# Mutating a minibinder against a bacterial CBS domain-containing protein

The target is a bacterial CBS domain-containing protein.

Target sequence: MGIGWGEDIVLEKMRKMLVRDLMNREVKFIKEDASLLDAVWKMKQFGVSSLIVESANKGDGYGIVTRKDLINKLIDPDPGAQHALVADVMTRPAIMVPPNISVSACVKLMKRYNLRRIPVFDGKEIVGVISNSDIFAKFYPGPSVD

Starting minibinder: SDDDEEIEEIIKALLSILKKTSDELTLAQKKNIVKVLEIIMKITKTSESLKRALKELKEEVEEEEEEEEQ

Co-folded model of the target and the binder:
């Protein structure tokens, strides 16, 4: 039981695992000119908390919109909130990672940018989304059950 | 610094995609990769060689964009 066995052991396991081994491969997209309510419905329909916003504007890059983004705008007393579009609340460009990098590198990027999820891009298309929740579930399971 | 070294793994992988598969990527995909690299490199201490590689690749993407406008 050396110093740092807990956190150092987990970090070492994260260095040995690739993003593609942990990512969610069911990627859901939305157009930037969709309404916020369309985005809410799509998240609910597919059981996802984020949508990838398609690269519609000539190399503006992919965006990402989250449940938090939608809720924050929809409860805003601003008179224009009910007419807002996904483009008005999304983050663009979305930070993306390739599938063949370590989970450790990905976690450090998430920490640096305070990100809960990152789209995974393989050079041609978005192939998955890696999330804070998926990483936490994999590397920090609940208490042992005897 | 150890965190910067590991995040450089992501920078190198994105640069490799842009270099190796440029003929297979659309202009929009190339521009997206450049923008992501610029964001990551803004707050990551990155070697001068990686900064130069991005600069060269960004210039190539900008030249391609100008050609498509014709």

All structures and binding outcomes here are computed, not measured.

## Trial 1

Q: In the binder's first helix, Glu24 has no steady target contact; in its second, Ala28 rests on the target's Gly59. True or false: E24T with A28G would outperform the starting design.

A: True, it is predicted to bind better and becomes the current lead. Thr24 makes no steady contact either, and Gly28 only grazes target Lys58 and Gly59. The contacts do not explain the gain.

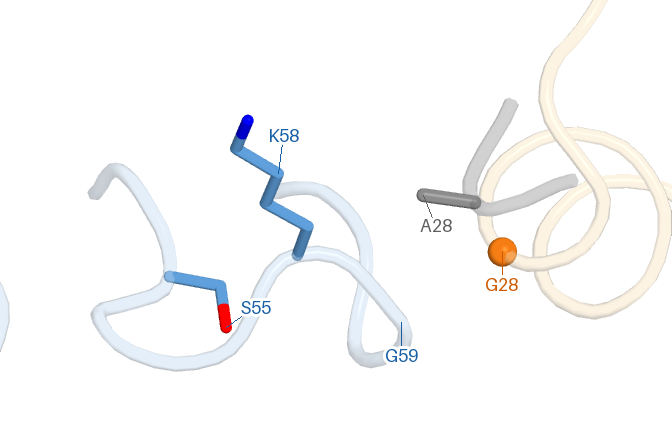
A28G beside target Lys58 and Gly59, with the old side chain gray, the new one orange and target residues blue. These views use one predicted model apiece and draw its polar contacts as dashes; the text counts only contacts that most of the models share.

## Trial 2

Q: Binder Asp3 and Glu6 form salt bridges with target Lys108. Glu6 also bonds to target Arg15 and Ser104, while binder Ile40 packs against target Leu109. How would D3Y, E6M and I40V change the interaction?

A: They are predicted to weaken it greatly and are dropped. The variant cannot be placed reliably on the target, so its contacts are unknown. Removing two acids from a positively charged patch is a plausible cause.

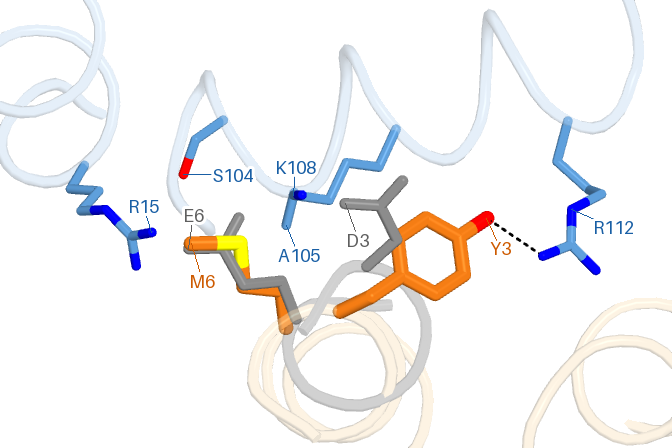
E6M and D3Y near target Arg15, Ser104 and Lys108.

## Trial 3

Q: Binder Glu9 brushes target Ile101 and Ser102, while binder Ala13 and Ile40 lie against target Pro98 and Leu109, respectively. Does the E9D, A13G, I40L variant lose affinity?

A: No, it gains predicted affinity and becomes the current lead. Asp9 and Gly13 make little contact, and Leu40 still meets target Leu109. Binder Thr21 now reaches target Gly123, and binder Gln29 forms a backbone hydrogen bond with target Gly59. The helices may settle better, though no single mutation can be credited.

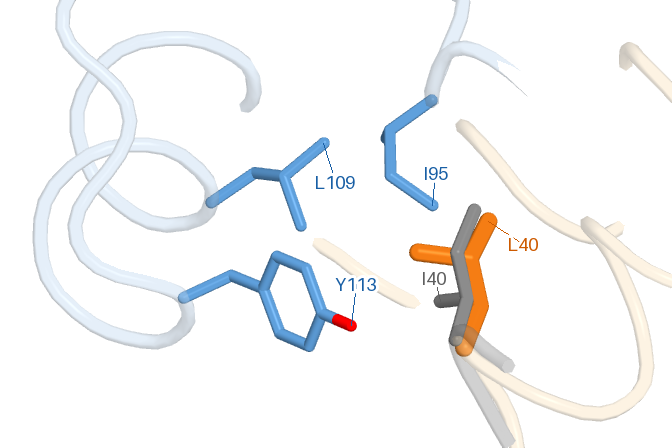
I40L among target Ile95, Leu109 and Tyr113.

## Trial 4

Q: Binder Ile17 packs against target Pro98, Phe121 and Gly123, and binder Lys35 against target Pro93. What's the verdict on I17V with K35M?

A: Unfavorable: predicted binding is much weaker, so neither is kept. Met35 retains its contact, while the shorter Val17 trades target Pro98 for Asp122. Uncovering that proline may matter, but with new contacts appearing elsewhere, the size of the loss is unexplained.

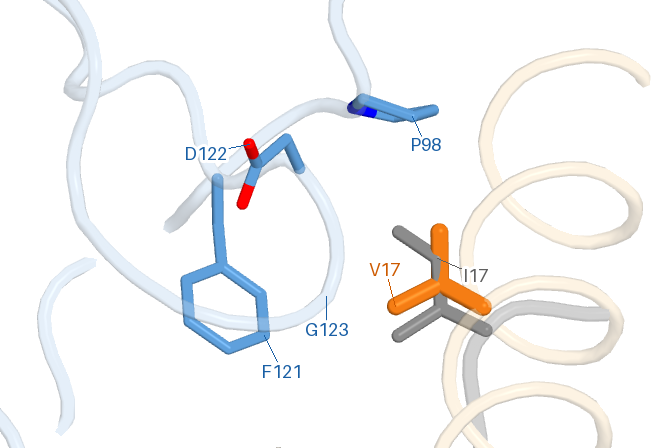
I17V near target Pro98, Phe121, Asp122 and Gly123.

## Trial 5

Q: In the binder's loops, Leu25 skims target Phe121 and Gly123, and Thr44 skims target Arg112. True or false: L25Y with T44Q would outperform the current lead.

A: False, it is predicted to underperform badly and is set aside. Tyr25 lies on target Gly123 and Lys124, and Gln44 hydrogen-bonds to Arg112. However, binder Ile17 loses target Pro98 and Phe121, and binder Thr21 loses target Gly123. The bulky ring may pry the first helix away.

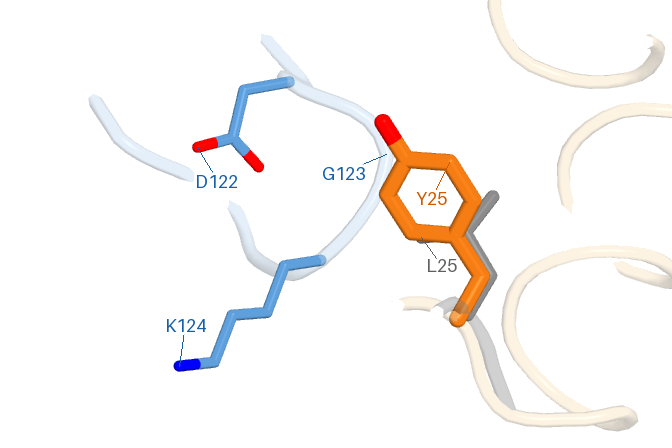
L25Y near target Gly123 and Lys124, with the old binder laid onto the new pose.

## Trial 6

Q: Binder Ile7 covers target Lys108, Leu109 and Arg112. Binder Leu14 meets target Pro98, and binder Val36 meets target Pro93 and Ile95. How would I7V, L14F and V36L change the interaction?

A: They are expected to weaken it, so the current lead stays. Val7 keeps only Lys108, Phe14 spreads across target Met96, Val97, Pro98 and Phe121, and Leu36 shifts to Met96. Binder Ile17 loses its packing, suggesting that added bulk displaces a useful neighbor.

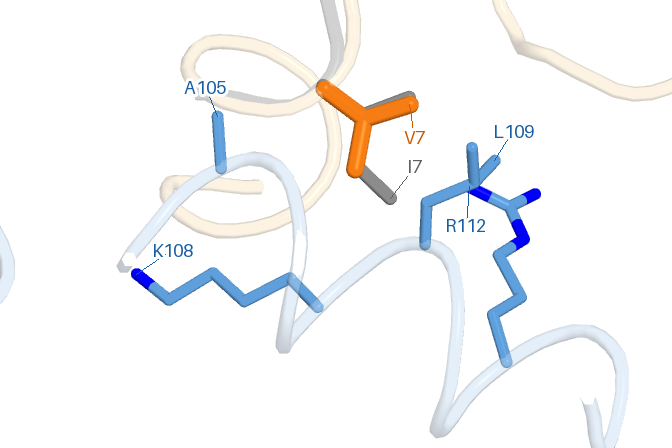
I7V facing target Lys108, Leu109 and Arg112.

## Trial 7

Q: Binder Glu6 bridges target Arg15 and Lys108 and hydrogen-bonds to Ser104 and the Ala105 backbone. Binder Asp9 grazes target Ile101. Does the E6D, D9Q variant lose affinity?

A: Yes, predicted affinity falls, and both are discarded. Gln9 remains peripheral, while Asp6 keeps the Lys108 salt bridge but loses Arg15 and both hydrogen bonds. One carbon shorter, aspartate probably fits this site less well.

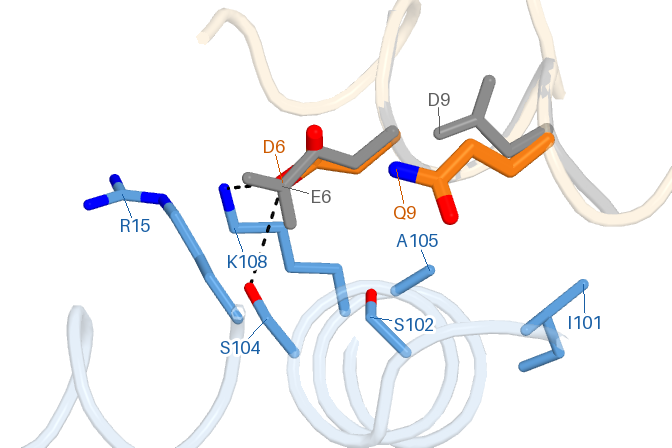
E6D and D9Q near target Arg15, Ile101, Ser104 and Lys108.

## Trial 8

Q: On the binder's second helix, Gln29 bonds backbone to backbone with target Gly59. Binder Ile43 packs against target Arg112 and Tyr113, its backbone bonding to Arg112. What's the verdict on Q29M with I43R?

A: Favorable: predicted binding is stronger, and this becomes the current lead. Both positions keep their contacts. Met29 adds packing against target Tyr62, Met96 and Phe121, a nonpolar surface suited to its flexible side chain. Arg43 adds a hydrogen bond to the target Arg112 backbone. Either or both could explain the gain.

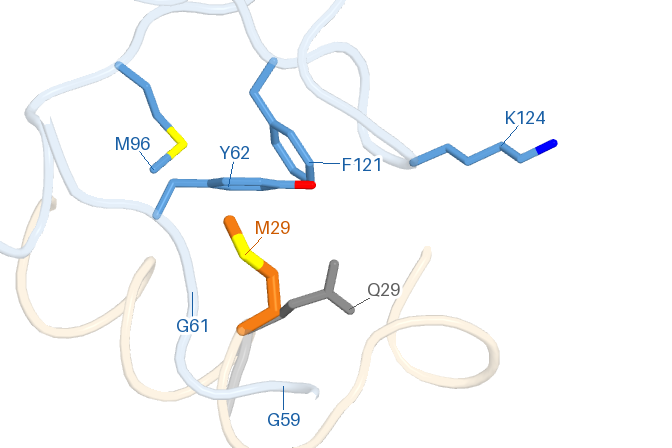
Q29M among target Gly59, Tyr62, Met96 and Phe121.

## Trial 9

Q: Binder Asp9 has only a glancing contact with target Ile101, and binder Thr21 rests on target Gly123. True or false: D9E with T21K would outperform the current lead.

A: False, they are predicted to roughly tie, so nothing changes. Glu9 packs against Ile101 and hydrogen-bonds to target Ser102, and Lys21 keeps Gly123. Bonds at the rim may gain little because water competes for them.

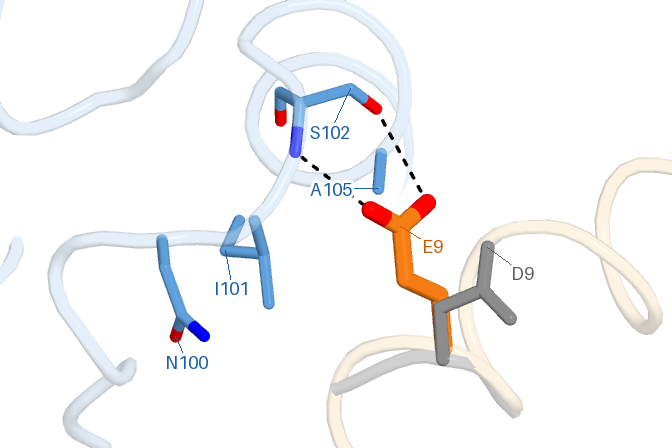
D9E beside target Ile101 and Ser102.

## Trial 10

Q: Binder Asp3 pairs with target Lys108, and binder Ile7 spans target Lys108, Leu109 and Arg112. How would D3Q with I7Y change the interaction?

A: The pair is predicted to weaken it and is not kept. Neutral Gln3 has no steady contact, and Tyr7 touches only Leu109 and Arg112. Both let go of Lys108, which likely contributes.

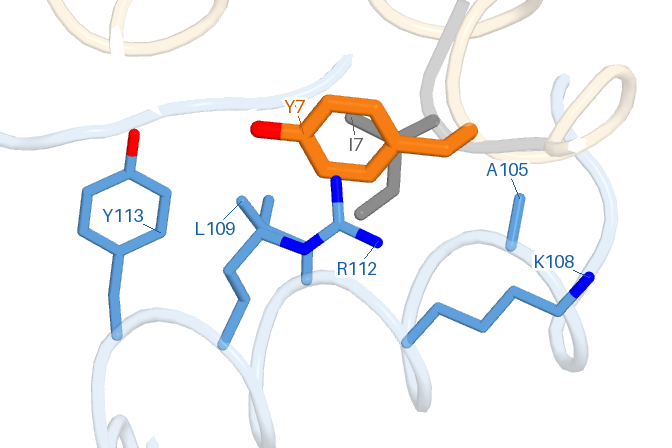
I7Y near target Lys108, Leu109 and Arg112.

## Trial 11

Q: Binder Glu6 bonds to target Arg15, Ser104 and Lys108, binder Ile7 covers target Lys108, Leu109 and Arg112, and binder Leu27 has no steady contact. Does the E6D, I7E, L27I variant lose affinity?

A: Yes, modelled affinity drops, and the current lead stands. Asp6 keeps those bonds this time but stops packing against Lys108, and Ile27 grazes target Gly59. Glu7 gains a salt bridge with Arg112 but leaves Leu109. A charge pair may not repay the lost hydrophobic contact.

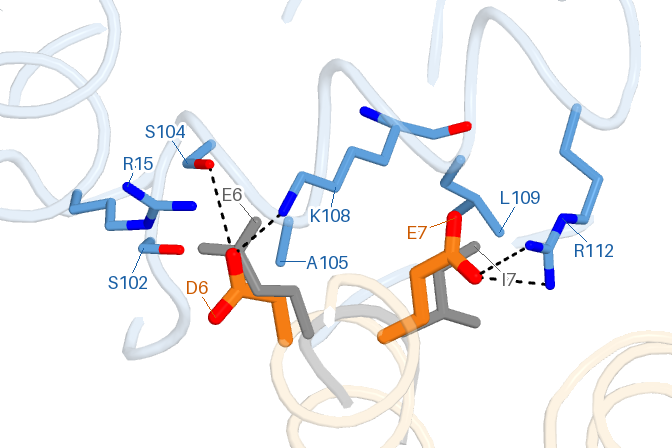
E6D and I7E near target Arg15, Lys108, Leu109 and Arg112.

## Trial 12

Q: Binder Asp4 forms a salt bridge with target Arg112, and binder Leu14 sits on target Pro98. What's the verdict on D4E with L14K?

A: Unfavorable: predicted binding is far weaker, and both are dropped. No trustworthy bound structure emerges. D4E conserves charge, so the likelier cause is lysine's charge on a nonpolar patch.

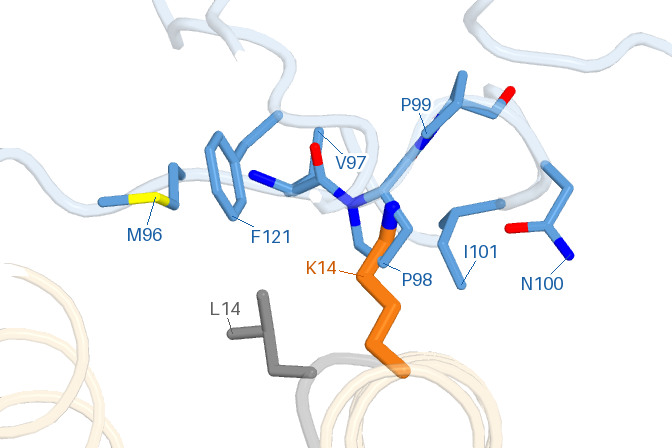
L14K near target Val97, Pro98 and Phe121, with the variant laid onto the earlier design's pose.

## Trial 13

Q: Binder Ile10 packs against target Val97, Ile101, Ala105 and Leu109. Binder Asn32 meets target Gly61 and Pro93, and binder Leu40 now meets target Ile95 and Tyr113. True or false: I10V, N32Q and L40I together would outperform the current lead.

A: False, a near tie is predicted, and the current lead remains. Val10 keeps only Val97, while Gln32 hydrogen-bonds to the target backbone at Tyr62 and Ala94. Ile40 packs against Leu109, its backbone bonding to Tyr113. Gains and losses may cancel.

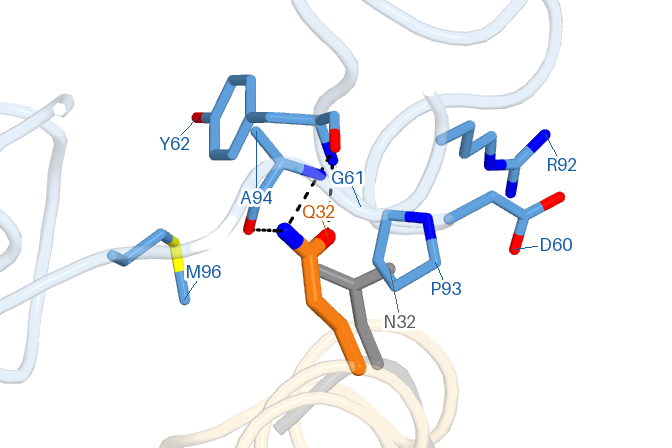
N32Q near target Tyr62, Pro93, Ala94 and Met96.

## Trial 14

Q: Binder Ile10 and Leu40 sit as before, and binder Gly28 skims the target loop from Gly59 to Gly61. How would I10V, G28A and L40I change the interaction?

A: They likely wouldn't change predicted binding, and none is kept. Val10 touches target Val97 and Leu109, Ala28 rests on target Asp60, and Ile40 again meets Leu109. These modest nonpolar swaps seem tolerable together.

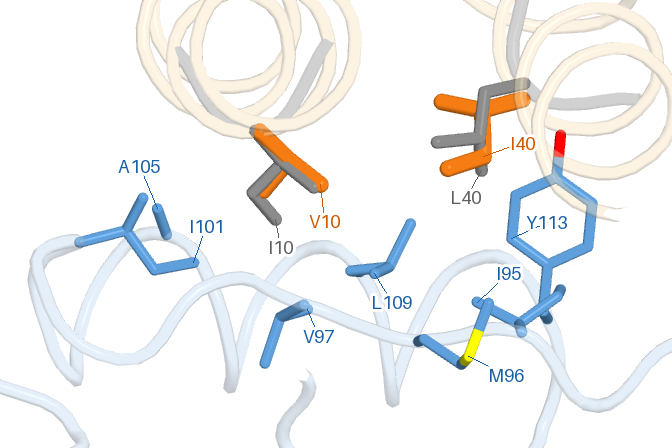
I10V and L40I near target Ile95, Val97, Leu109 and Tyr113.

## Trial 15

Q: Binder Asp2 brushes target Lys108, and binder Thr21 lies on target Gly123. Does the D2E, T21K variant lose affinity?

A: No, predicted affinity is about preserved, and the current lead stays. Glu2 reaches target Arg15 for a salt bridge, and Lys21 keeps Gly123. A bridge from the exposed helix tip probably adds little.

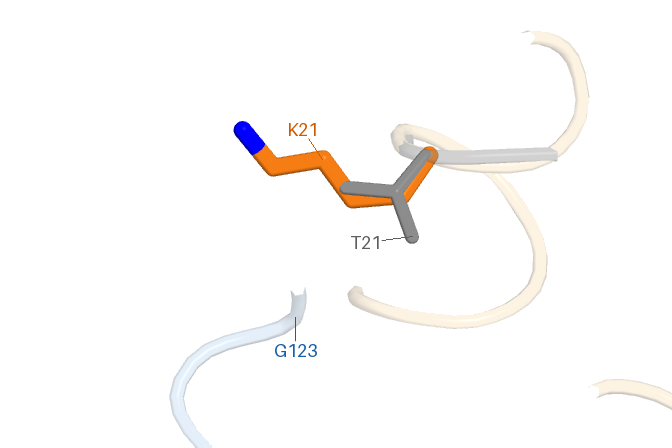
T21K beside target Gly123.

## Trial 16

Q: Binder Glu6 bridges target Arg15 and Lys108 and bonds to Ser104, while binder Thr21 touches target Gly123. What's the verdict on E6H with T21K?

A: Indifferent: no real change is predicted, and neither is adopted. Lys21 keeps its contact. His6 loses both salt bridges but still bonds to Ser104 and packs against target Ala105 and Lys108. Binder Asp2 picks up Arg15, perhaps compensating. Reach and polarity may matter more at position 6 than charge alone.

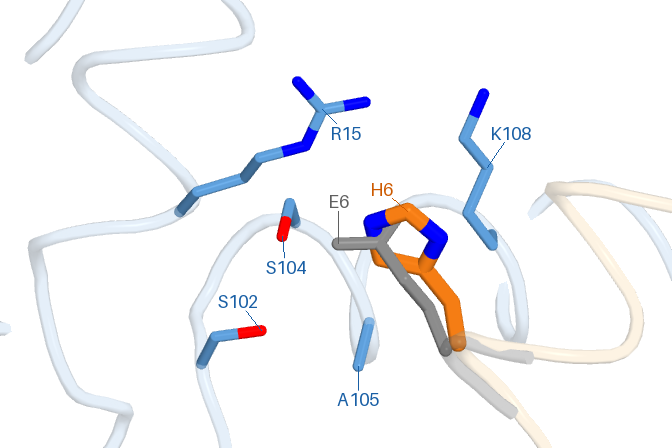
E6H among target Arg15, Ser104, Ala105 and Lys108.

## Trial 17

Q: Binder Leu25 packs against target Phe121, and binder Leu40 against target Ile95 and Tyr113. True or false: L25M with L40I would outperform the current lead.

A: False, they are expected to bind about equally, so the current lead holds. Met25 touches target Phe121 and Gly123. Ile40 shifts to target Leu109, while binder Ile39 takes over Ile95. Flexible methionine seems easier to accommodate than tyrosine was.

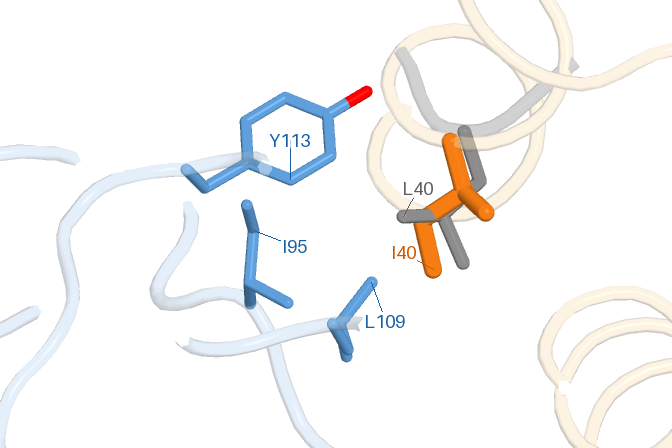
L40I among target Ile95, Leu109 and Tyr113.

## Trial 18

Q: Binder Asp4 pairs with target Arg112, and binder Ile10 nestles among target Val97, Ile101, Ala105 and Leu109. How would D4S with I10L change the interaction?

A: They are predicted to weaken it and are left behind. Ser4 loses the salt bridge, Leu10 trades Ala105 for target Pro98, and binder Ile7 loses Leu109. The missing charge, leucine's different branching, or both may be responsible.

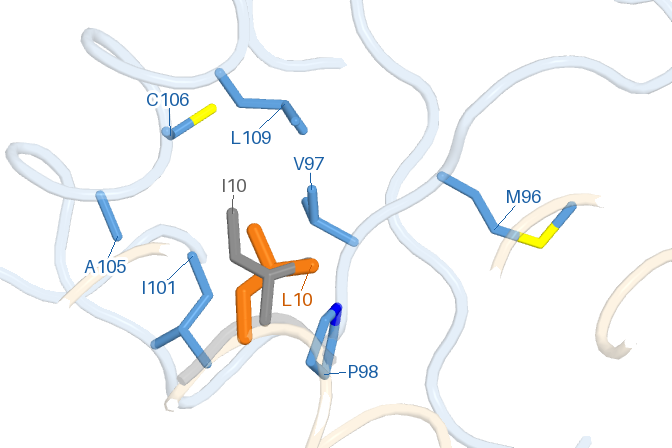
I10L among target Val97, Pro98, Ile101, Ala105 and Leu109.

## Trial 19

Q: Binder Glu6 bonds to target Arg15, Ser104 and Lys108, and binder Val36 packs against target Pro93 and Ile95. Does the E6V, V36K variant lose affinity?

A: Yes, predicted affinity falls sharply, and both are rejected. The binding arrangement is too uncertain to read. Valine cannot make glutamate's side-chain bonds, and lysine brings charge to a nonpolar surface, so either could be the cause.

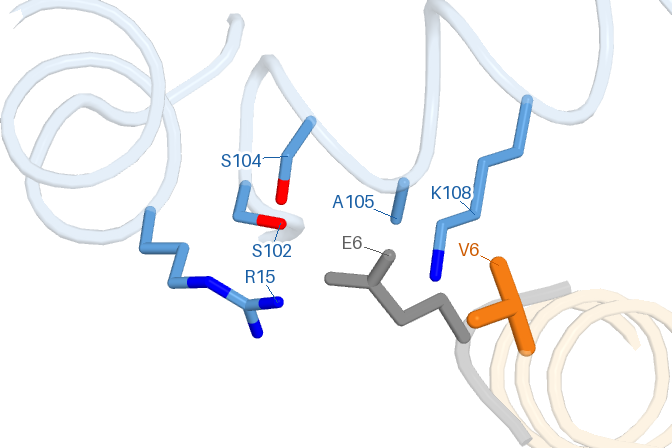
E6V near target Arg15, Ser104 and Lys108.

## The best design

The trial 8 design is the best overall, carrying E9D, A13G, E24T, A28G, Q29M, I40L and I43R. It is predicted to bind far better than the starting design, with a confidently modelled interface.

Final minibinder: SDDDEEIEDIIKGLLSILKKTSDTLTLGMKKNIVKVLEILMKRTKTSESLKRALKELKEEVEEEEEEEEQ

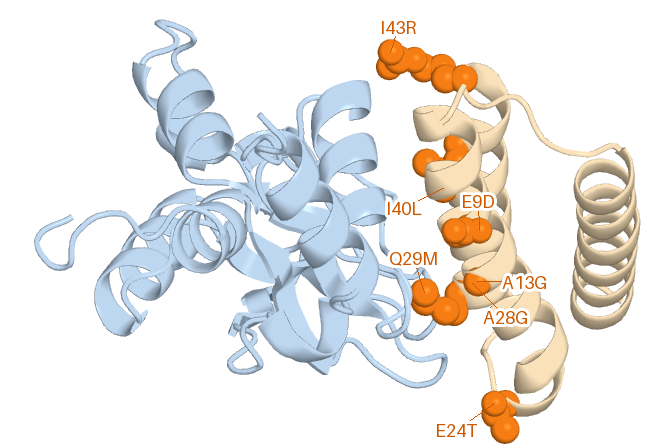
The final complex, with the target pale blue, the binder pale orange and side chains that differ from the start as orange spheres.

## What this target wants

Because the mutations come in groups, preferences at single positions are inferences.

Facing the target's Arg15, Lys108 and Arg112, the predictions favor acids at binder positions 3 and 4, and glutamate or histidine at 6. Against the target's nonpolar surface around Val97, Pro98, Leu109 and Phe121, they favor binder Ile7, Ile10 (or valine), Leu14 and Ile17, with leucine or methionine at 25.

On the binder's second helix, they favor Met29 against target Tyr62, Met96 and Phe121, and Val36, Ile39 and leucine or isoleucine at 40 along target Pro93, Ile95 and Tyr113. Binder Arg43 suits the backbone of target Arg112.

The predictions argue against charges at binder positions 7, 14 and 36, aromatic rings at 7, 14 and 25, shortening Ile7 or Ile17, and short or nonpolar side chains at 6. They show little reward for extra polar bonds at the rim.